User: Which surface of ORF16, from Betabaculovirus, does this 91-residue minibinder cover?

Target sequence: MDPRQQRPSLNKFNKLPLADQLTMINCMKSDMIKVTTRHERLARIEKHPEATQHKLRVLRETYLLALADMV

Starting binder sequence: LSEIIRLYRRAVRRVSSGSGDSLSRLLNIFLDFATDIIFEAKRRGASREYKERLRELFESYLDRLIEMIERGDPESAIRFLRRFLDELERQ

A model of the two together, with the target as the first chain:
């Protein structure tokens, strides 16, 4: 009953048209890039929030699960 | 394949370690490369075993790149991606 985990859609990722698969992968890439850009800015002002590192690791996991489903 | 590798080698070469956004640019290059390679393999109908080997390779390299991002080491990340692309082309 809780749809917010988004895990059910990933087990059908490979069934989407190829263009839709690419669109979803590009969104995940964009999210990782945004978090990495924020991390670089914080490091320059000597702030290292664990939240940015955690977000990057979560996004990595989501990306790799999608990649595994589509091969 | 070698055309895709040459494109991304040129992209890595253009990244300056002194730029404030070098790590995010390197991650973008890596992720674009991985996407291009996997989708090229899918379009050609490559075997699942071949695509799985690519996925495992990209996962390993992404883990290394994320470590360099976390410690703020763009010089290592540039060398790492150059070595990765050189090794892949030699294959």

Advisor: It covers a mostly helical face. The binder's second helix runs along target residues L18 to E40, while its third lies mainly against the stretch from Q53 to V71. The surface mixes nonpolar side chains, such as L22, M32 and L64, with charged ones, such as K29, E40 and R60. All structures and binding outcomes here are computed estimates, and none has been measured. Each trial mutates the binder and is compared with the baseline, the best design up to that point.

User: How does L27F/E52P fare?

Advisor: The pair is predicted to weaken binding greatly. Binder L27, in the second helix, rests against target M32, I33 and T36, while E52, in the third, only grazes target V71. The variant cannot be placed reliably, so its contacts are unknown. A ring might crowd the interface and proline might disrupt the helix, but the two effects cannot be separated.

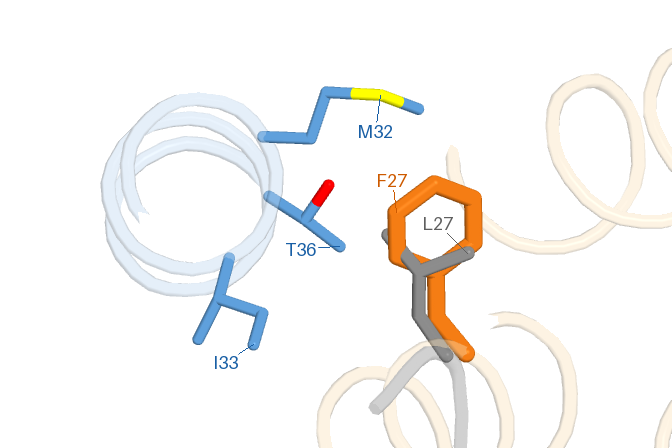
L27F beside target M32, I33 and T36, with the old side chain gray, the new one orange and the target's residues blue. Throughout, dashed lines are the polar contacts of just the one model drawn; the text follows the consensus of the predictions, so the two can differ.

User: What does F39Q do?

Advisor: It scores below the baseline. Binder F39, in the second helix, spreads across target L18, Q21, L22, I25 and M70. Glutamine keeps only L22, and nearby binder K42 loses its contacts with target L18 and Q21. This largely greasy patch probably needs a broad nonpolar partner.

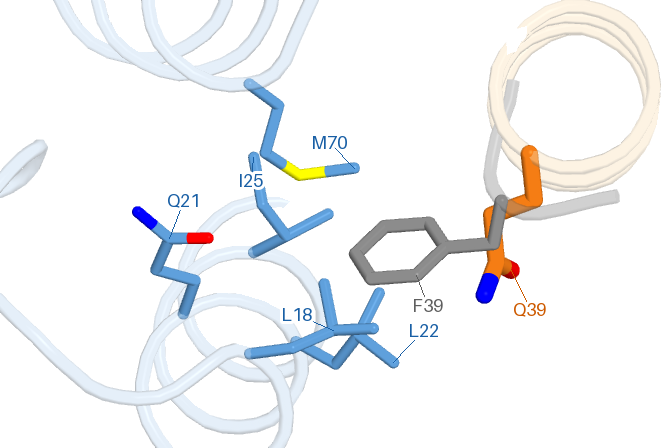
F39Q with target L18, Q21, L22, I25 and M70.

User: And D32F?

Advisor: The predicted effect is strongly negative. Binder D32, midway along the second helix, forms a salt bridge with target K29. Phenylalanine can lean against the lysine but cannot pair with its charge, which may explain the drop. Contacts with target I33, V71 and Q21 are also lost elsewhere.

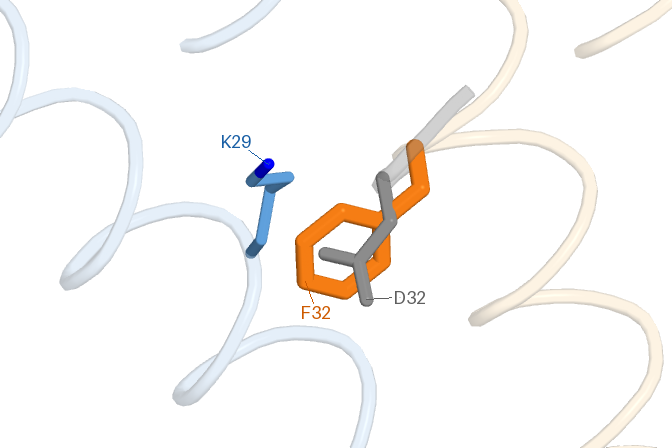
D32F next to target K29.

User: What happens with L31F/E70D?

Advisor: This is expected to be a much weaker binder. Binder L31 nestles among target K29, M32 and Y63. Binder E70, in the third helix, touches target Q53, forms a salt bridge with R57 and shares a backbone hydrogen bond with H39. No dependable binding arrangement emerges, so this trial cannot say whether the bulkier ring or the shorter acid matters more.

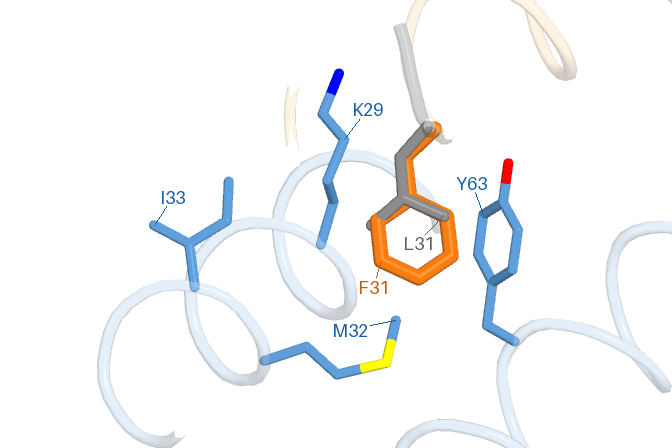
L31F among target K29, M32, I33 and Y63.

User: What about R48W?

Advisor: It is predicted to strengthen binding. Binder R48, early in the third helix, only brushes V71, the target's terminal residue. Tryptophan makes full contact with that valine, plausibly because a wide ring covers a nonpolar side chain better than a flexible, charged one does. R48W joins the baseline.

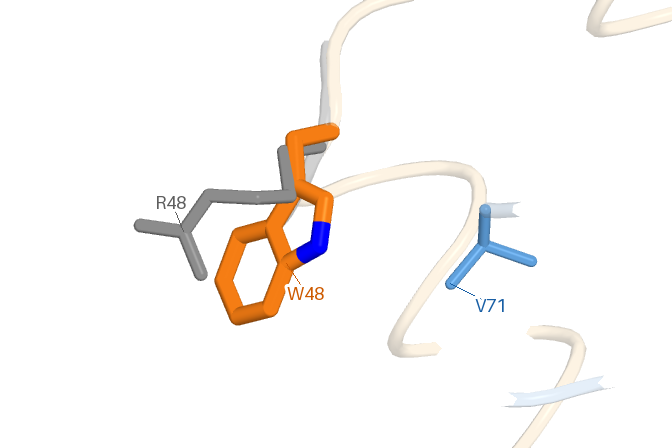
R48W beside target V71.

User: How does R55Y compare?

Advisor: It scores far below the new baseline. Binder R55, farther along the third helix, lies against target L67, A68 and V71. Tyrosine reaches L64 but gives up V71, while binder I38 also loses V71 and binder K42 loses its hydrogen bond to target Q21. The rigid ring may nudge this end of the interface out of alignment.

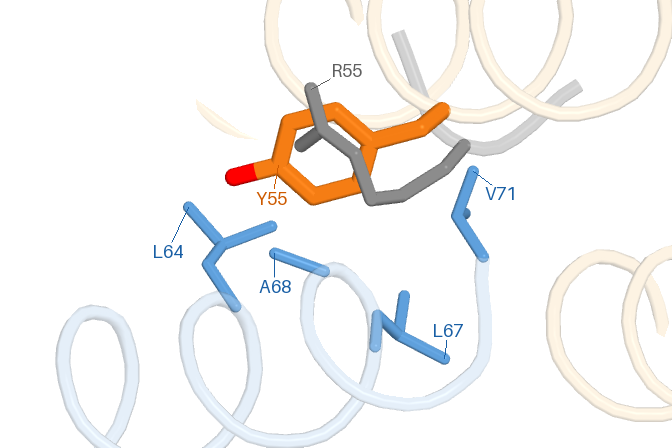
R55Y with target L64, L67, A68 and V71.

User: What is the result for D32E?

Advisor: Binding is predicted to weaken sharply. The charge is unchanged, yet glutamate hardly reaches target K29, where aspartate makes a salt bridge. Binder K42's hydrogen bond to target Q21 also disappears. Taken with D32F, this suggests that the site needs both a negative charge and aspartate's short length.

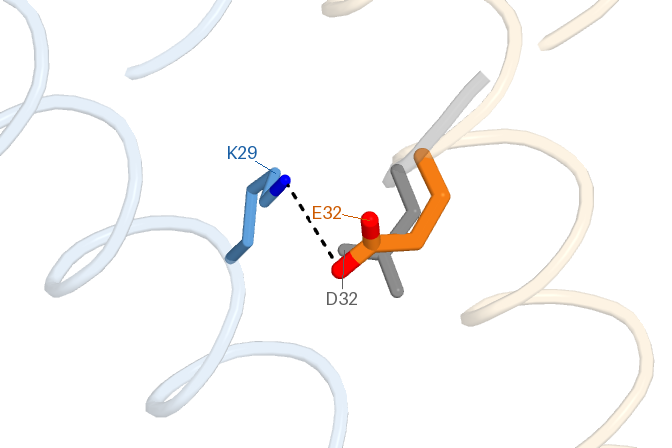
D32E and target K29.

User: How about R43N/E70Q?

Advisor: Their predicted effect is large and negative. In the baseline, binder R43 touches target L18 from the end of the second helix, and binder E70 engages target Q53 and R57. Asparagine is shorter than arginine, and glutamine lacks the charge for a salt bridge. Either could matter, but the modelled complex is too uncertain to show new contacts.

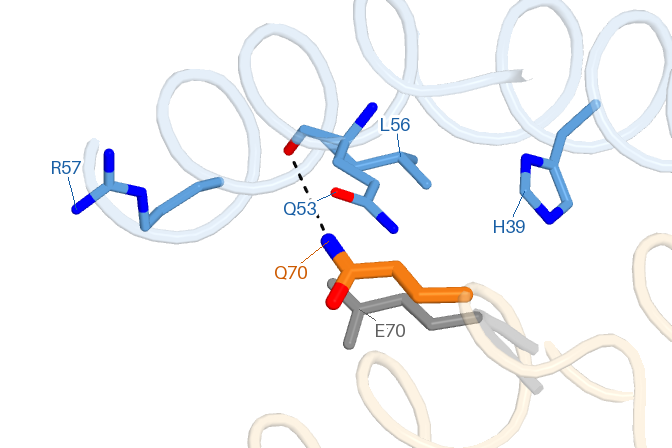
E70Q near target H39, Q53, L56 and R57.

User: What does K51D bring?

Advisor: It is expected to make a far weaker binder. Binder K51, in the third helix, lies against target V71, whereas aspartate has no lasting target contact. Binder K42 picks up V71, but binder I38 loses it and binder F39 slips off target Q21 and I25. Lysine's long hydrocarbon stem probably supplies packing that a short acid cannot.

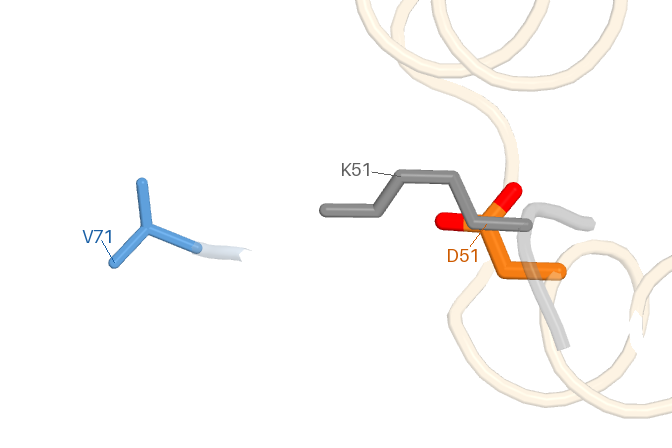
K51D by target V71.

User: Where does A34R/E70W land?

Advisor: It scores well below the baseline, by a large margin. Binder A34, in the second helix, only skims target Y63, so arginine might be too large for that gap. Tryptophan removes the acid that pairs with target R57. With no trustworthy placement of the variant, both explanations remain guesses.

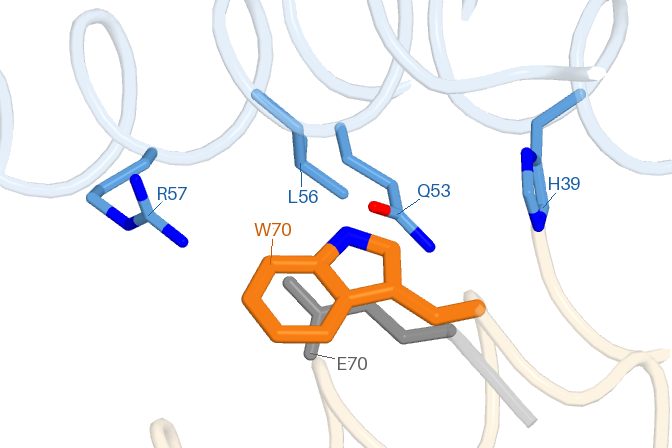
E70W with target H39, Q53, L56 and R57.

User: What does D63E change?

Advisor: The predicted effect is essentially neutral. Binder D63, in the third helix, forms a salt bridge with target R60. Glutamate keeps it and also reaches target R57, but binder E59 loses its own bridge to R60. The gain and loss may cancel, and the baseline stays as it is.

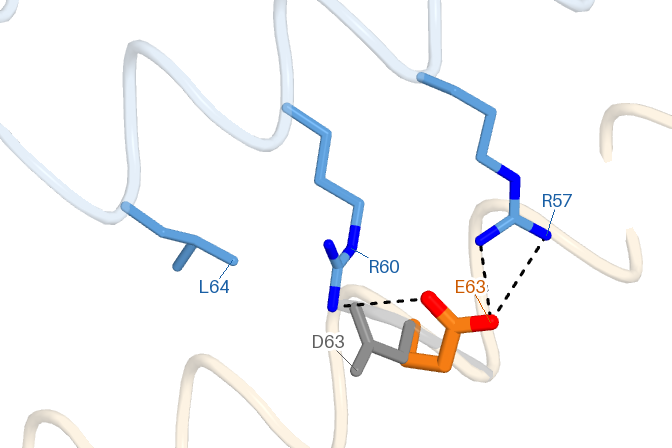
D63E facing target R57, R60 and L64.

User: And D63Y?

Advisor: Here the predicted effect is positive. Tyrosine trades the salt bridge for packing against target R60 and L64, and hydrogen-bonds to target E61. Binder E59 again loses its bridge, while binder E70 adjusts its contacts with target Q53 and R57. A ring with a polar tip seems to suit this mixed surface better than either acid. The baseline now carries R48W/D63Y.

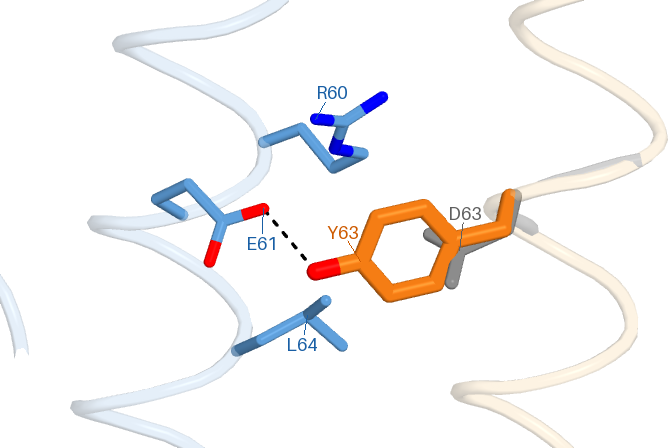
D63Y against target R60, E61 and L64.

User: What comes of L27E/F39M?

Advisor: The combination is predicted to weaken binding severely, and its position on the target is unresolved. Glutamate puts a charge where binder L27 meets nonpolar target M32 and I33. Methionine removes the ring that spans the patch around target L22. Both are plausible costs, but neither is isolated here.

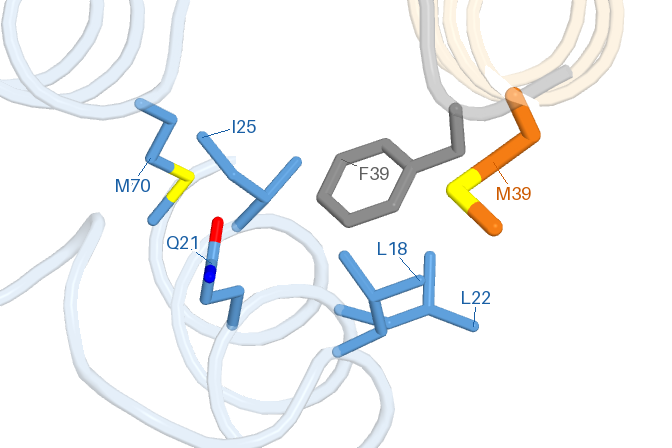
F39M laid onto the earlier design's pose, with target L18, Q21, L22, I25 and M70.

User: How does L23V do?

Advisor: It scores far below the baseline. At the start of the binder's second helix, leucine and valine both touch target E40 and make a backbone hydrogen bond with it. Elsewhere, binder L27 gains target T36, while binder E70 loses its hydrogen bond with target H39 and its packing against R57. Valine favors helices less than leucine does, but the local contacts do not explain so large a drop.

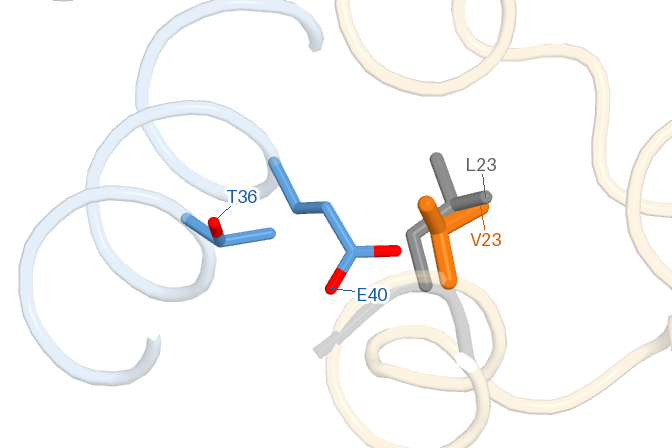
L23V near target T36 and E40.

User: What is the outcome of R55V?

Advisor: It scores about level with the baseline and is not carried forward. Valine preserves arginine's contacts with target L67, A68 and V71. The positive charge therefore looks dispensable, and the contrast with R55Y suggests that shape matters more.

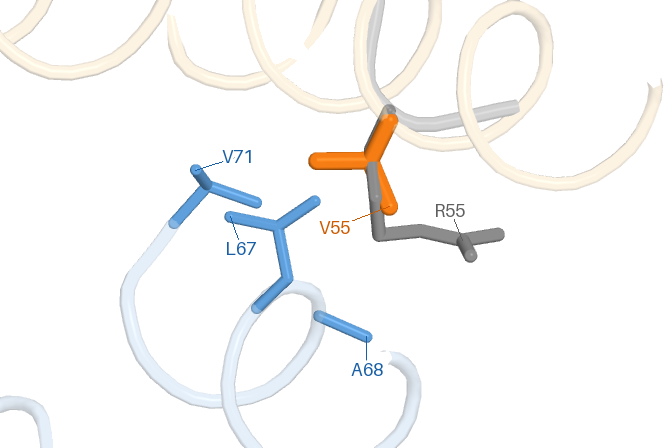
R55V alongside target L67, A68 and V71.

User: What about L31F on its own?

Advisor: A much weaker binder is expected. Phenylalanine retains leucine's contacts with target K29, M32 and Y63, and binder N28 gains a hydrogen bond to K29. However, binder I38 loses target V71, and binder K42 loses target L18 and Q21. The larger ring may wedge the helix away. It could also account for the L31F/E70D result, leaving the effect of E70D unknown.

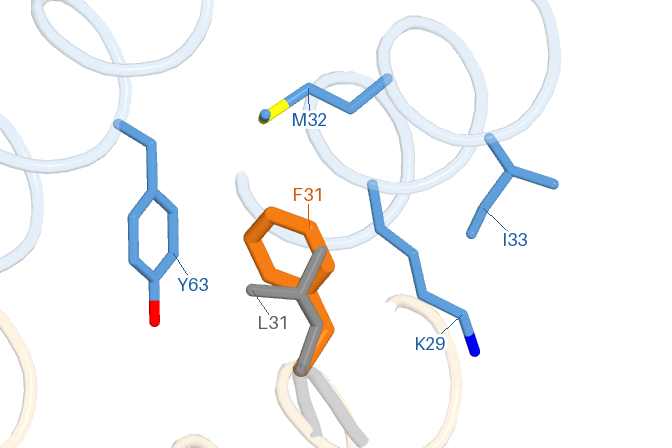
L31F with target K29, M32, I33 and Y63.

User: How does T35E turn out?

Advisor: Its predicted effect is negative. Binder T35, in the second helix, makes only glancing contact with target L22, I25 and N26. Glutamate forms a salt bridge with target K29, but binder F39 loses target L18 and Q21, and binder I38 loses target V71. The new charge pair apparently does not repay the disturbed packing.

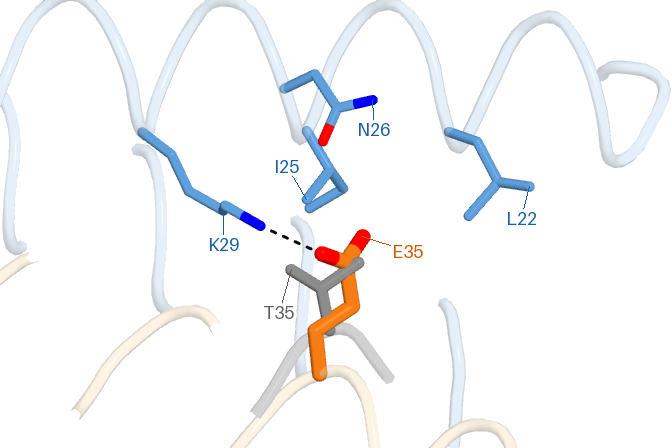
T35E among target L22, I25, N26 and K29.

User: And K42M?

Advisor: It is predicted to weaken binding. Binder K42, late in the second helix, touches target L18 and hydrogen-bonds to target N14, Q21 and the backbone of M70. Methionine settles against L18 and M70 but makes none of those bonds, so lysine's amino group probably matters.

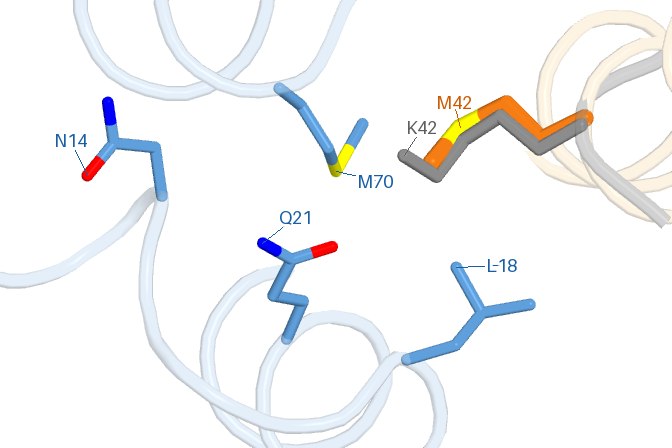
K42M with target N14, L18, Q21 and M70.

User: What does L1S/S24A do?

Advisor: It scores above the baseline and is carried forward. The binder's first residue has no persistent target contact as either leucine or serine. Binder S24, early in the second helix, touches target T36 and T37 and hydrogen-bonds to target E40 through both side chain and backbone. Alanine keeps only T36 and the backbone bond, so the contacts do not explain the gain. Alanine may steady the helix, but neither mutation can be credited alone.

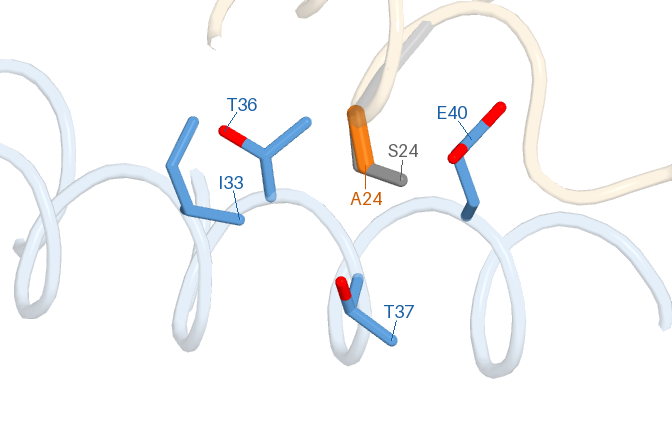
S24A beside target I33, T36, T37 and E40.

User: Which design is best overall, and what does this target want from a binder?

Advisor: The best design carries L1S/S24A/R48W/D63Y. It is expected to be a far stronger binder than the starting design, and its interface is predicted with confidence.

Final binder sequence: SSEIIRLYRRAVRRVSSGSGDSLARLLNIFLDFATDIIFEAKRRGASWEYKERLRELFESYLYRLIEMIERGDPESAIRFLRRFLDELERQ

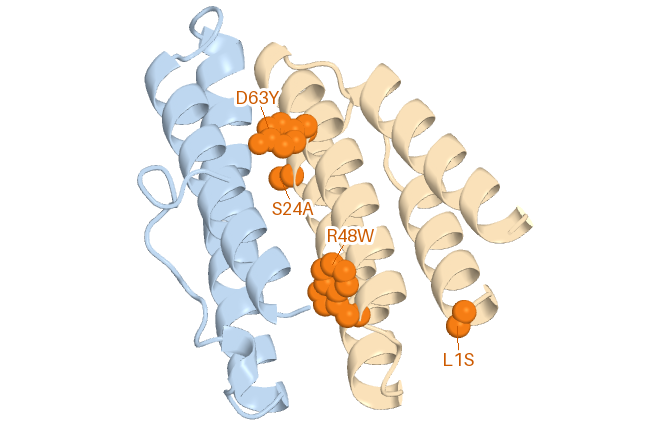
The whole final complex, with the target pale blue, the binder pale orange and the side chains that differ from the start as orange spheres.

On the binder's second helix, the predictions favor a broad nonpolar ring at F39 for the patch around target L22, and leucine at positions 23 and 31. They favor a short acid at D32 for target K29, and a long hydrogen-bond donor at K42 for target Q21 and the M70 backbone. Backbone hydrogen bonds hold the start of this helix to target E40, where binder position 24 can do without its hydroxyl.

On the third helix, they favor covering target V71 with W48 and the long stem of K51, with either arginine or valine at position 55. Tyrosine suits binder position 63, facing target R60, E61 and L64. Binder L27 and E70 are reasonable to keep, although they are only ever mutated alongside other residues.

The predictions argue against aromatic rings at binder positions 31, 32 and 55, glutamate at 32 or 35, aspartate at 51 and valine at 23. They also disfavor giving up the ring at 39 or the amino group at 42. An added salt bridge is not enough in itself: the predictions favor side chains that fit their own patch while leaving the surrounding packing intact.